# Editing a minibinder against a bacterial DNA polymerase

A phenylalanine stands out among the strand residues of this binding site, with aliphatic side chains nearby and a charged helix farther along. The target is a segment of a DNA-directed DNA polymerase from Enterobacteriaceae, and the binder has 72 residues.

Target: MRSWKKRRVFAFDTETDSLDNISANLVGLSFAIEPGVAAYIPVAHDYLDAPDQISRERALELLKPLLEDEKALKVGQNLKYDRGILANYGIELRGIAFDTMLESYILNSVAGRHDMDSLAERWLKHKTITFEEIAGKGKNQLTFNQIALEEAGRYAAEDADVTLQLHLKMWPDLQNTKGR

Starting binder: DDNETIPITIKHRKDDGEIVYLLFNPNFEGDEIYVYVYDKETDSFVPANEEEEDLAYYVLAVIFGEEFVKRR

Backbone model:
Amino acid sequence: MRSWKKRRVFAFDTETDSLDNISANLVGLSFAIEPGVAAYIPVAHDYLDAPDQISRERALELLKPLLEDEKALKVGQNLKYDRGILANYGIELRGIAFDTMLESYILNSVAGRHDMDSLAERWLKHKTITFEEIAGKGKNQLTFNQIALEEAGRYAAEDADVTLQLHLKMWPDLQNTKGR
Amino acid sequence: DDNETIPITIKHRKDDGEIVYLLFNPNFEGDEIYVYVYDKETDSFVPANEEEEDLAYYVLAVIFGEEFVKRR
């Protein structure tokens, strides 16, 4: 049986329904608890005939101990955004330890793009499922709450897994750059 | 039942690089957890085997806590 009793690093990400930066509502949460093991928990997908989901309020109640546990170390891509989203629901995200966007920037600020899709291709040789592939393009692009759970789950779990794997790839190089 | 949708997705990449998707309803209001795996050959979800169920319980314990799982 696997054990998670030691202090562990896991990737964490939120999915929201907003296409602008004024406000966003939480639609789901994703976690990567070890390389190759990731999960997506939908809470507010609302397309026609969307399956029953745990309510957002109940999910956050259950997750609050993990999210607020300073000893449960979180990795993310731009975690400041996720912290802001969770704050709207009364959750203070603690244990923010690593951010793959910042790690990539520190290693080489002039390297190509630092978005997760670009980083995955560069560091992992992995083409991710893009948001456009599941949501479409242009003004008819779906918001995340409108994406079918099967598609959304594959996308979000992959993103969390990739985030964790990016951190594991880049972190040794950061330690070798002496004080960065 | 055929139409029961399984809201939580687990992505698992095996040692040989194969990616499998486990889908399950954690039954937040009860004690039973039903785990399914996507079978590419039939394009359908089939009941998970014991190893796959163990993975689902492990993931739930990490995310929701050991007490959540012990009641199952």
């Amino acid at each position: 049986m696997r054990s998670w009793k030691k202090r562990r690093v896991f990737a964490f990400d939120t999915e929201t329904d907003s296409l602008d930066n004024i406000s966003a509502n939480l639609v789901g949460l994703s976690f990567a608890i070890e390389p190759g093991v990731a999960a997506y928990i939908p809470v507010a997908h609302d397309y026609l005939d969307a399956p029953d989901q745990i309510s957002r309020e109940r999910a956050l109640e259950l997750l609050k101990p993990l999210l607020e546990d300073e000893k449960a170390l979180k990795v993310g891509q731009n975690l400041k955004y996720d912290r802001g989203i969770l704050a709207n629901y009364g959750i203070e995200l603690r244990g923010i330890a690593f951010d793959t966007m910042l790690e990539s920037y520190i290693l080489n600020s002039v390297a190509g793009r630092h978005d997760m899709d670009s980083l995955a291709e560069r560091w992992l040789k992995h083409k991710t499922i893009t948001f456009e592939e599941i949501a479409g393009k242009g003004k008819n692009q779906l918001t995340f709450n409108q994406i079918a759970l099967e598609e959304a789950g594959r996308y979000a779990a992959e993103d969390a897994d990739v985030t964790l794997q990016l951190h594991l790839k880049m972190w040794p190089d950061l330690q070798n750059t002496k004080g960065r | 039942d055929d139409n029961e949708t399984i809201p939580i997705t687990i992505k698992h990449r095996k040692d040989d690089g194969e990616i499998v998707y486990l889908l399950f309803n954690p039954n937040f209001e009860g004690d039973e957890i039903y785990v399914y795996v996507y079978d590419k050959e039939t394009d359908s979800f089939v009941p998970a085997n014991e190893e796959e169920e163990d993975l689902a319980y492990y993931v739930l314990a990490v995310i929701f806590g050991e007490e959540f799982v012990k009641r199952r």

Every structure and binding outcome here comes from computational prediction, not measurement.

In the starting model, the binder's first strand pairs with target Gly36, Ala38 and Tyr40, while its helix lies against target Phe31, Ile33 and Ile41. Each variant edits the parent sequence, meaning the best binder so far.

## 1. Arg13→Tyr, Tyr58→Ala, Glu66→Asp

With these edits in place, the binder is predicted to badly underperform the parent sequence. No reliable complex emerges. In the parent, binder Arg13 forms a salt bridge with target Asp161, and binder Tyr58 rests on target Ile33 and hydrogen-bonds to Glu34. Losing that charge and that ring plausibly matters more than shortening binder Glu66, which has no lasting contact.

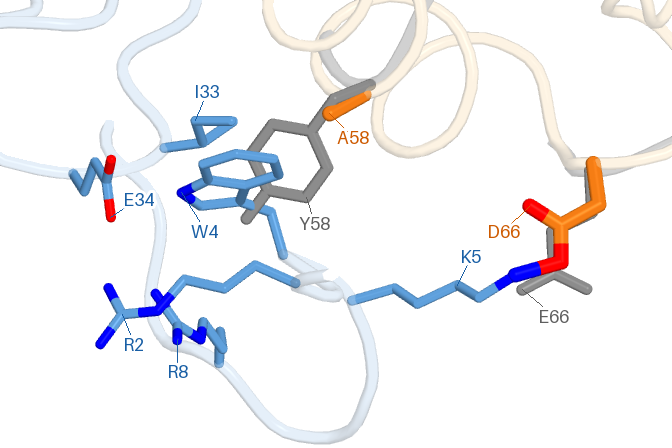
Tyr58→Ala and Glu66→Asp with target Arg2, Ile33 and Glu34, showing old side chains in gray, new ones in orange and target residues in blue. Here and below, any dashes link polar atoms that lie close in one sampled model; only those that persist from model to model count as bonds in the text.

## 2. Thr5→Asn, Thr9→Gln, Ile63→Tyr

The predicted affinity of this variant comes out far behind the parent's, and its placement is uncertain. Binder Thr5 had no stable contact, but Thr9 sat against target Gly153 and Ile63 against target Phe31. Larger side chains may crowd either spot.

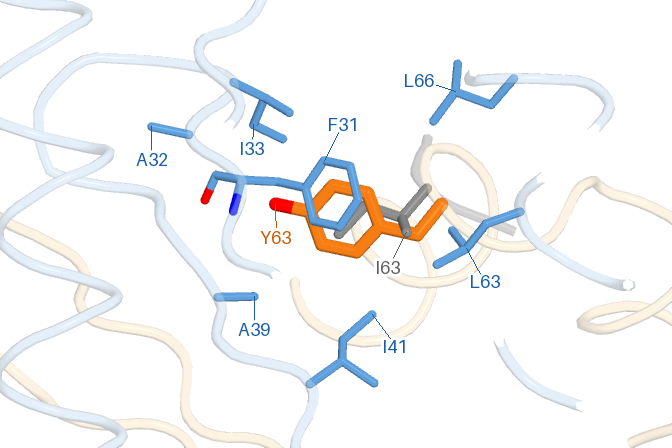
Ile63→Tyr with target Phe31, Ile33 and Ile41.

## 3. His12→Gln, Asp15→Ala, Ile63→Leu

With this trio, modelled binding improves over the parent. Binder Leu63 keeps the contact with target Phe31 and adds Ile33, suggesting that leucine's branching suits this hydrophobic patch. Binder position 12 still only grazes the target, and position 15 stays clear. Nearby, binder Val62 trades target Trp4 for Arg8, and binder Phe68 gains target Leu62. All three edits carry forward.

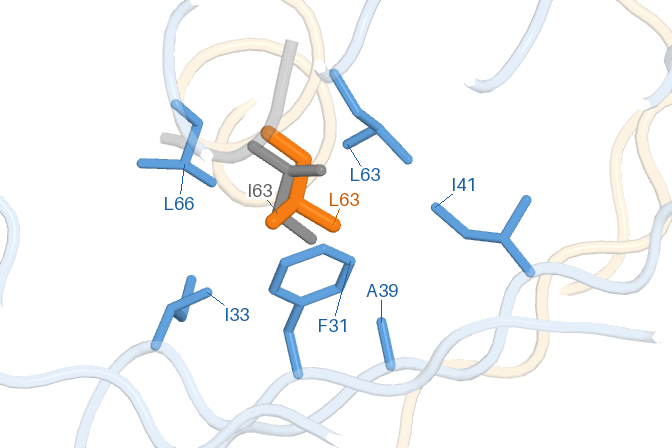
Ile63→Leu with target Phe31, Ile33 and Ile41.

## 4. Tyr38→Leu, Leu63→Glu

The complex bearing these edits is likely much looser than the parent's, and the model finds no dependable arrangement. Binder Tyr38 had leaned on target Glu150. Glutamate at binder position 63 would put a charge against target Phe31 and Ile33, a probable cost, though either edit could contribute.

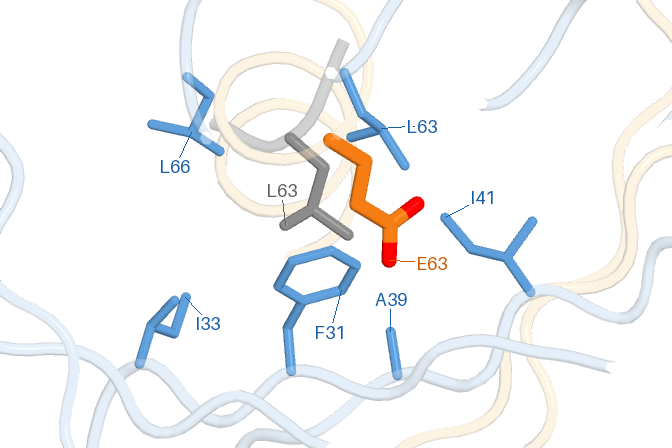
Leu63→Glu with target Phe31, Ile33 and Leu66.

## 5. Thr5→Ile, Pro7→Met

For this variant, the predicted strength of binding grows. Binder Thr5 only brushed the target's Asp52–Ile54 loop, whereas Ile5 nestles against Asp52 and Gln53 and makes a backbone hydrogen bond with Ile54. Binder Met7 meets target Pro51, where proline met Gln53 and Leu149. More nonpolar surface and a freer backbone may help the binder follow this loop. Both edits are kept.

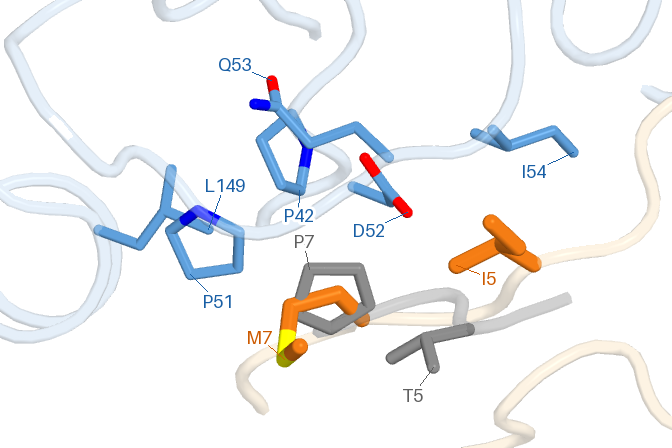
Thr5→Ile and Pro7→Met with target Pro51, Asp52, Gln53 and Ile54.

## 6. Ile8→Leu, Phe68→Leu

With these leucines in place, the binder is expected to fall far short of the parent. Binder Leu8 still touches target Ile41, but binder Leu68 hardly reaches target Leu62, which phenylalanine covered. The binder also shifts, and its Lys11 leaves target Arg154 and Ala157 while gaining a salt bridge to Asp161. Isoleucine's preference for strands and the ring's reach may both matter.

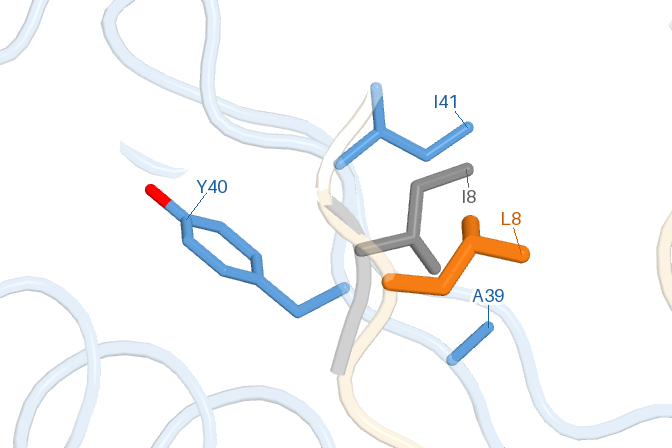
Ile8→Leu with target Ala39, Tyr40 and Ile41.

## 7. Gln12→His, Val20→Glu, Asn27→Gln, Phe68→Tyr

This variant's computed affinity comes out ahead of the parent's. Binder Tyr68 keeps a ring on target Leu62, the restored His12 remains peripheral, Glu20 gives up valine's contact with target Arg154, and position 27 has no steady partner.

The binder's N-terminal loop also rearranges. Its Asn3 gains a hydrogen bond to target Arg58, its Ile6 reaches target Asp52, and its Ile5 swaps its earlier contacts for packing against target Ile54. The contacts single out no edit as the cause. All four enter the parent sequence.

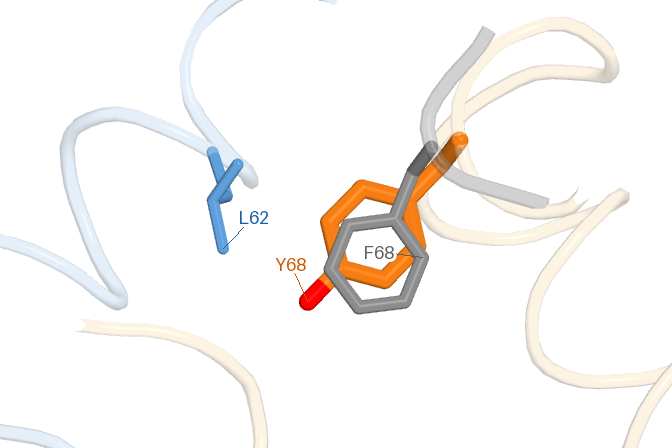
Phe68→Tyr with target Leu62.

## 8. Asn3→Tyr, Ile6→Thr, Lys11→Met

Under these edits, predicted binding holds roughly steady. Binder Tyr3 retains the hydrogen bond to target Arg58, and binder Thr6 replaces packing with hydrogen bonds to the backbone of target Asp52 and Ile54. Binder Met11 loses lysine's salt bridge to target Asp161 but still lies against it and pairs with Ala38. The salt bridge seems dispensable in this combination. The parent stays.

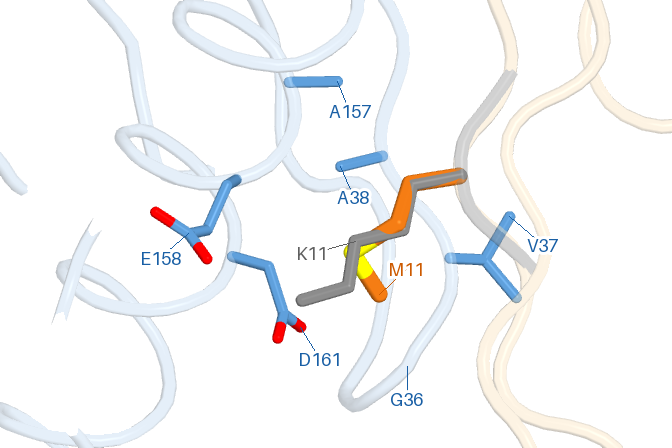
Lys11→Met with target Gly36, Ala38 and Asp161.

## 9. Ile5→Met, Tyr21→Asp

The complex with this pair is likely about as tight as the parent's. Binder position 5 moves from target Ile54 to Asp52 and Gln53. Binder Asp21 contacts target Arg154, as tyrosine did, and its negative charge may offset the lost ring. Neither edit is adopted.

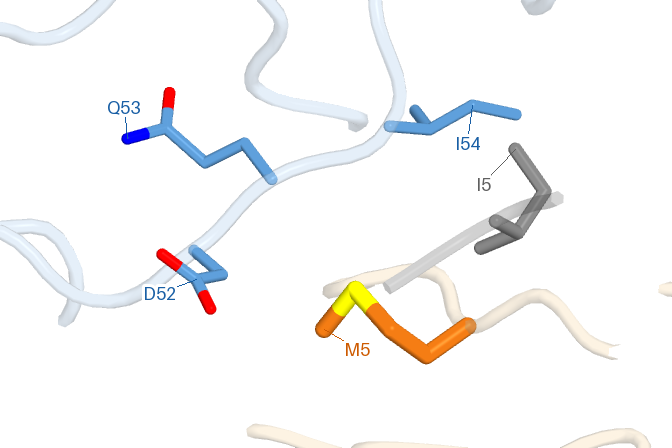
Ile5→Met with target Asp52, Gln53 and Ile54, the old binder overlaid on the new pose.

## 10. Glu4→Tyr, Ile8→Phe, Arg13→Thr, Tyr21→Asp

Here the modelled strength of binding shrinks sharply. Binder Tyr4 exchanges a salt bridge with target Arg58 for packing. Binder Phe8 loses target Ile41 and only skims Ala39, while binder Thr13 loses the backbone hydrogen bond to target Gly36. Binder Asp21, tolerated in variant 9, gains a salt bridge to target Arg154, so a loosened first strand is the likelier explanation.

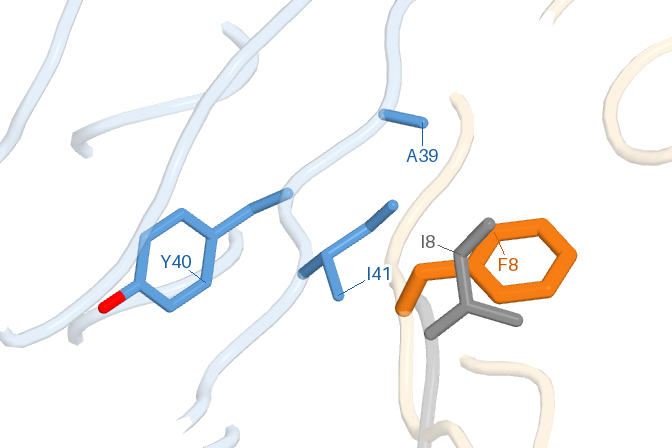
Ile8→Phe with target Ala39, Tyr40 and Ile41.

## 11. Ile8→Phe, His12→Tyr, Leu63→Phe

With these aromatics in place, the binder is predicted to trail the parent by a wide margin. Binder Phe8 keeps target Ile41 but loses Ala39, and binder Phe63 keeps target Phe31 but loses Ile33. Binder position 12 remains marginal. Rigid rings may fit poorly where branched side chains bridged neighbouring residues.

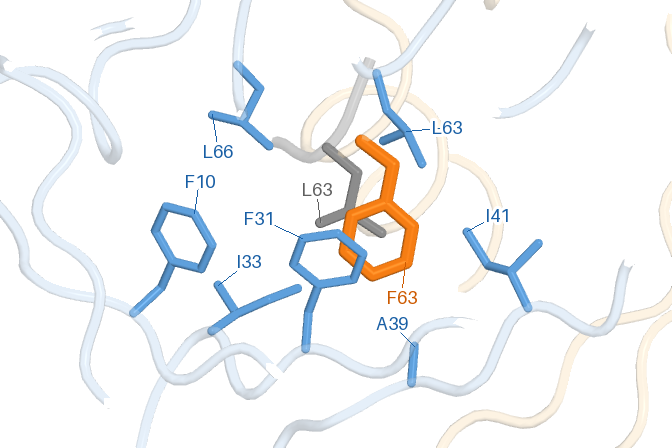
Leu63→Phe with target Phe31, Ile33 and Ile41.

## 12. Ile6→Ala, Tyr68→Lys

The expected affinity of this variant comes out behind the parent's. Binder Ile6 spanned target Asp52, Gln53 and Ile54, but alanine reaches only Gln53, and binder Glu4 loses its salt bridge to target Arg58. Binder Lys68 still touches target Leu62, though a charged, flexible chain probably covers it less well than a ring.

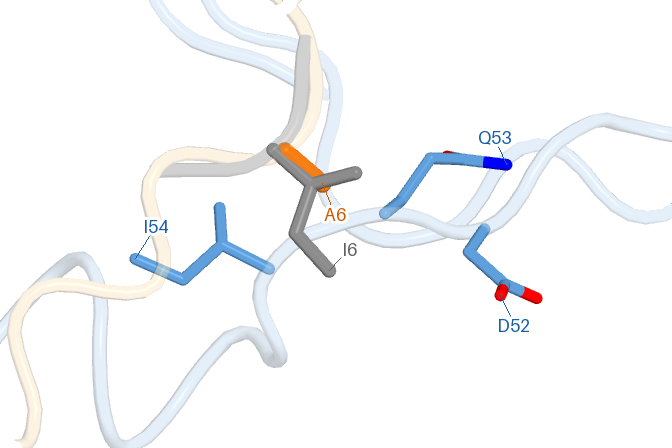
Ile6→Ala with target Asp52, Gln53 and Ile54.

## 13. Tyr21→Pro, Lys40→His

With this pair, computed binding deteriorates greatly. Binder Pro21 loses target Arg154, and binder His40 has a hydrogen bond to target Glu150 where lysine had a salt bridge. Since aspartate was tolerated at position 21, the missing ring is an unlikely full explanation. Proline lacks a backbone NH and may disrupt the binder's second strand.

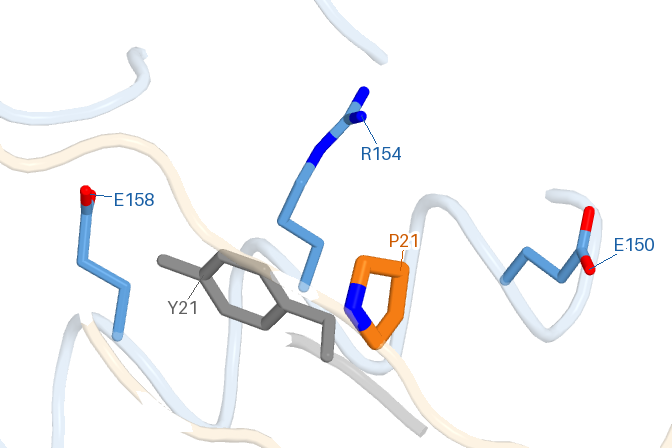
Tyr21→Pro with target Glu150, Arg154 and Glu158.

## 14. Asn3→Asp, Tyr21→Trp, Tyr58→Met, Leu63→Ala

This complex is likely far looser than the parent's. Binder Asp3 lets go of target Arg58, while binder Trp21 keeps target Arg154 and adds Glu158. On the binder's helix, Met58 leaves target Ile33 and Glu34 for Val37, and Ala63 loses Phe31 and Ile33. The helix appears to have lost much of its grip.

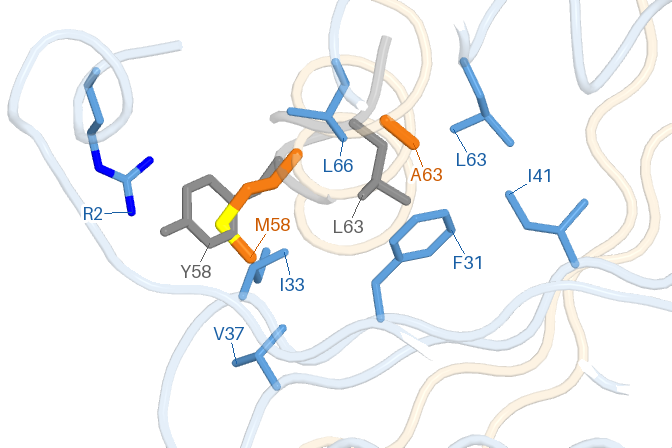
Leu63→Ala and Tyr58→Met with target Phe31, Ile33 and Val37.

## 15. Asn3→Trp, Ile8→Phe

For this variant, the predicted strength of binding drops. Binder Trp3 loses asparagine's hold on target Arg58, and binder Phe8 again keeps target Ile41 without Ala39. Variant 9 lost the same Arg58 hydrogen bond and stayed level, which points toward position 8 without proving it.

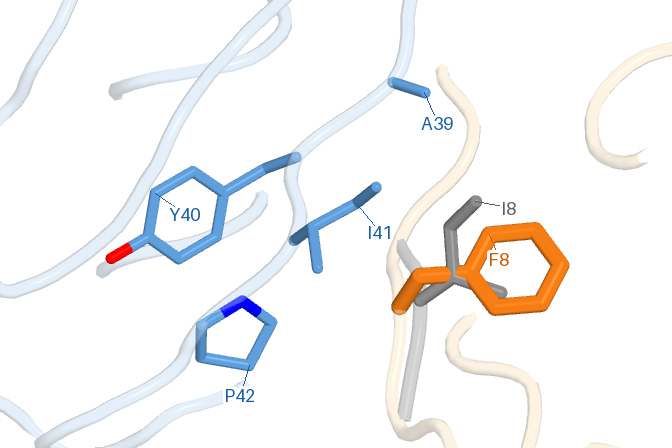
Ile8→Phe with target Ala39, Ile41 and Pro42.

## The resulting binder

Variant 7 is the best overall, with a confidently modelled interface and far better predicted binding than the start. It carries Thr5→Ile, Pro7→Met, Asp15→Ala, Val20→Glu, Asn27→Gln, Ile63→Leu and Phe68→Tyr.

Final binder: DDNEIIMITIKHRKADGEIEYLLFNPQFEGDEIYVYVYDKETDSFVPANEEEEDLAYYVLAVLFGEEYVKRR

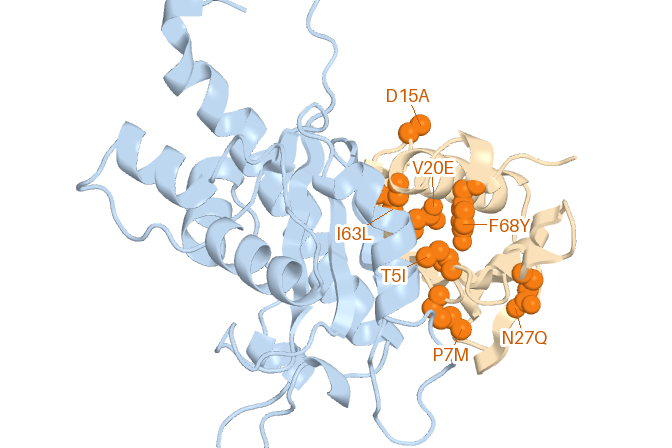
The final complex, with the target in pale blue, the binder in pale orange and side chains that differ from the start as orange spheres.

## What this target wants

Because edits came in groups, each preference is an inference. The predictions favor a binder strand whose positions 9, 11 and 13 pair with the backbone of target Tyr40, Ala38 and Gly36, with isoleucine at binder position 8 against target Ala39 and Ile41.

On the binder's helix, they favor Leu63 against target Phe31 and Ile33, and Tyr58 at target Ile33 and Glu34, supported by hydrophobic Val62 and Phe64. Just beyond, an aromatic ring at binder position 68 suits target Leu62.

In the binder's N-terminal loop, the models favor sizeable nonpolar residues at positions 5 and 7, and a residue at 6 that packs or hydrogen-bonds along target Asp52–Ile54. Binder Glu4 and Lys40 offer complementary charges to target Arg58 and Glu150, while binder positions 11 and 21 tolerate some change.

The predictions argue against leucine or phenylalanine at binder position 8, proline at 21, removing the ring at 58 or 68, and aromatic, charged or very small side chains at 63.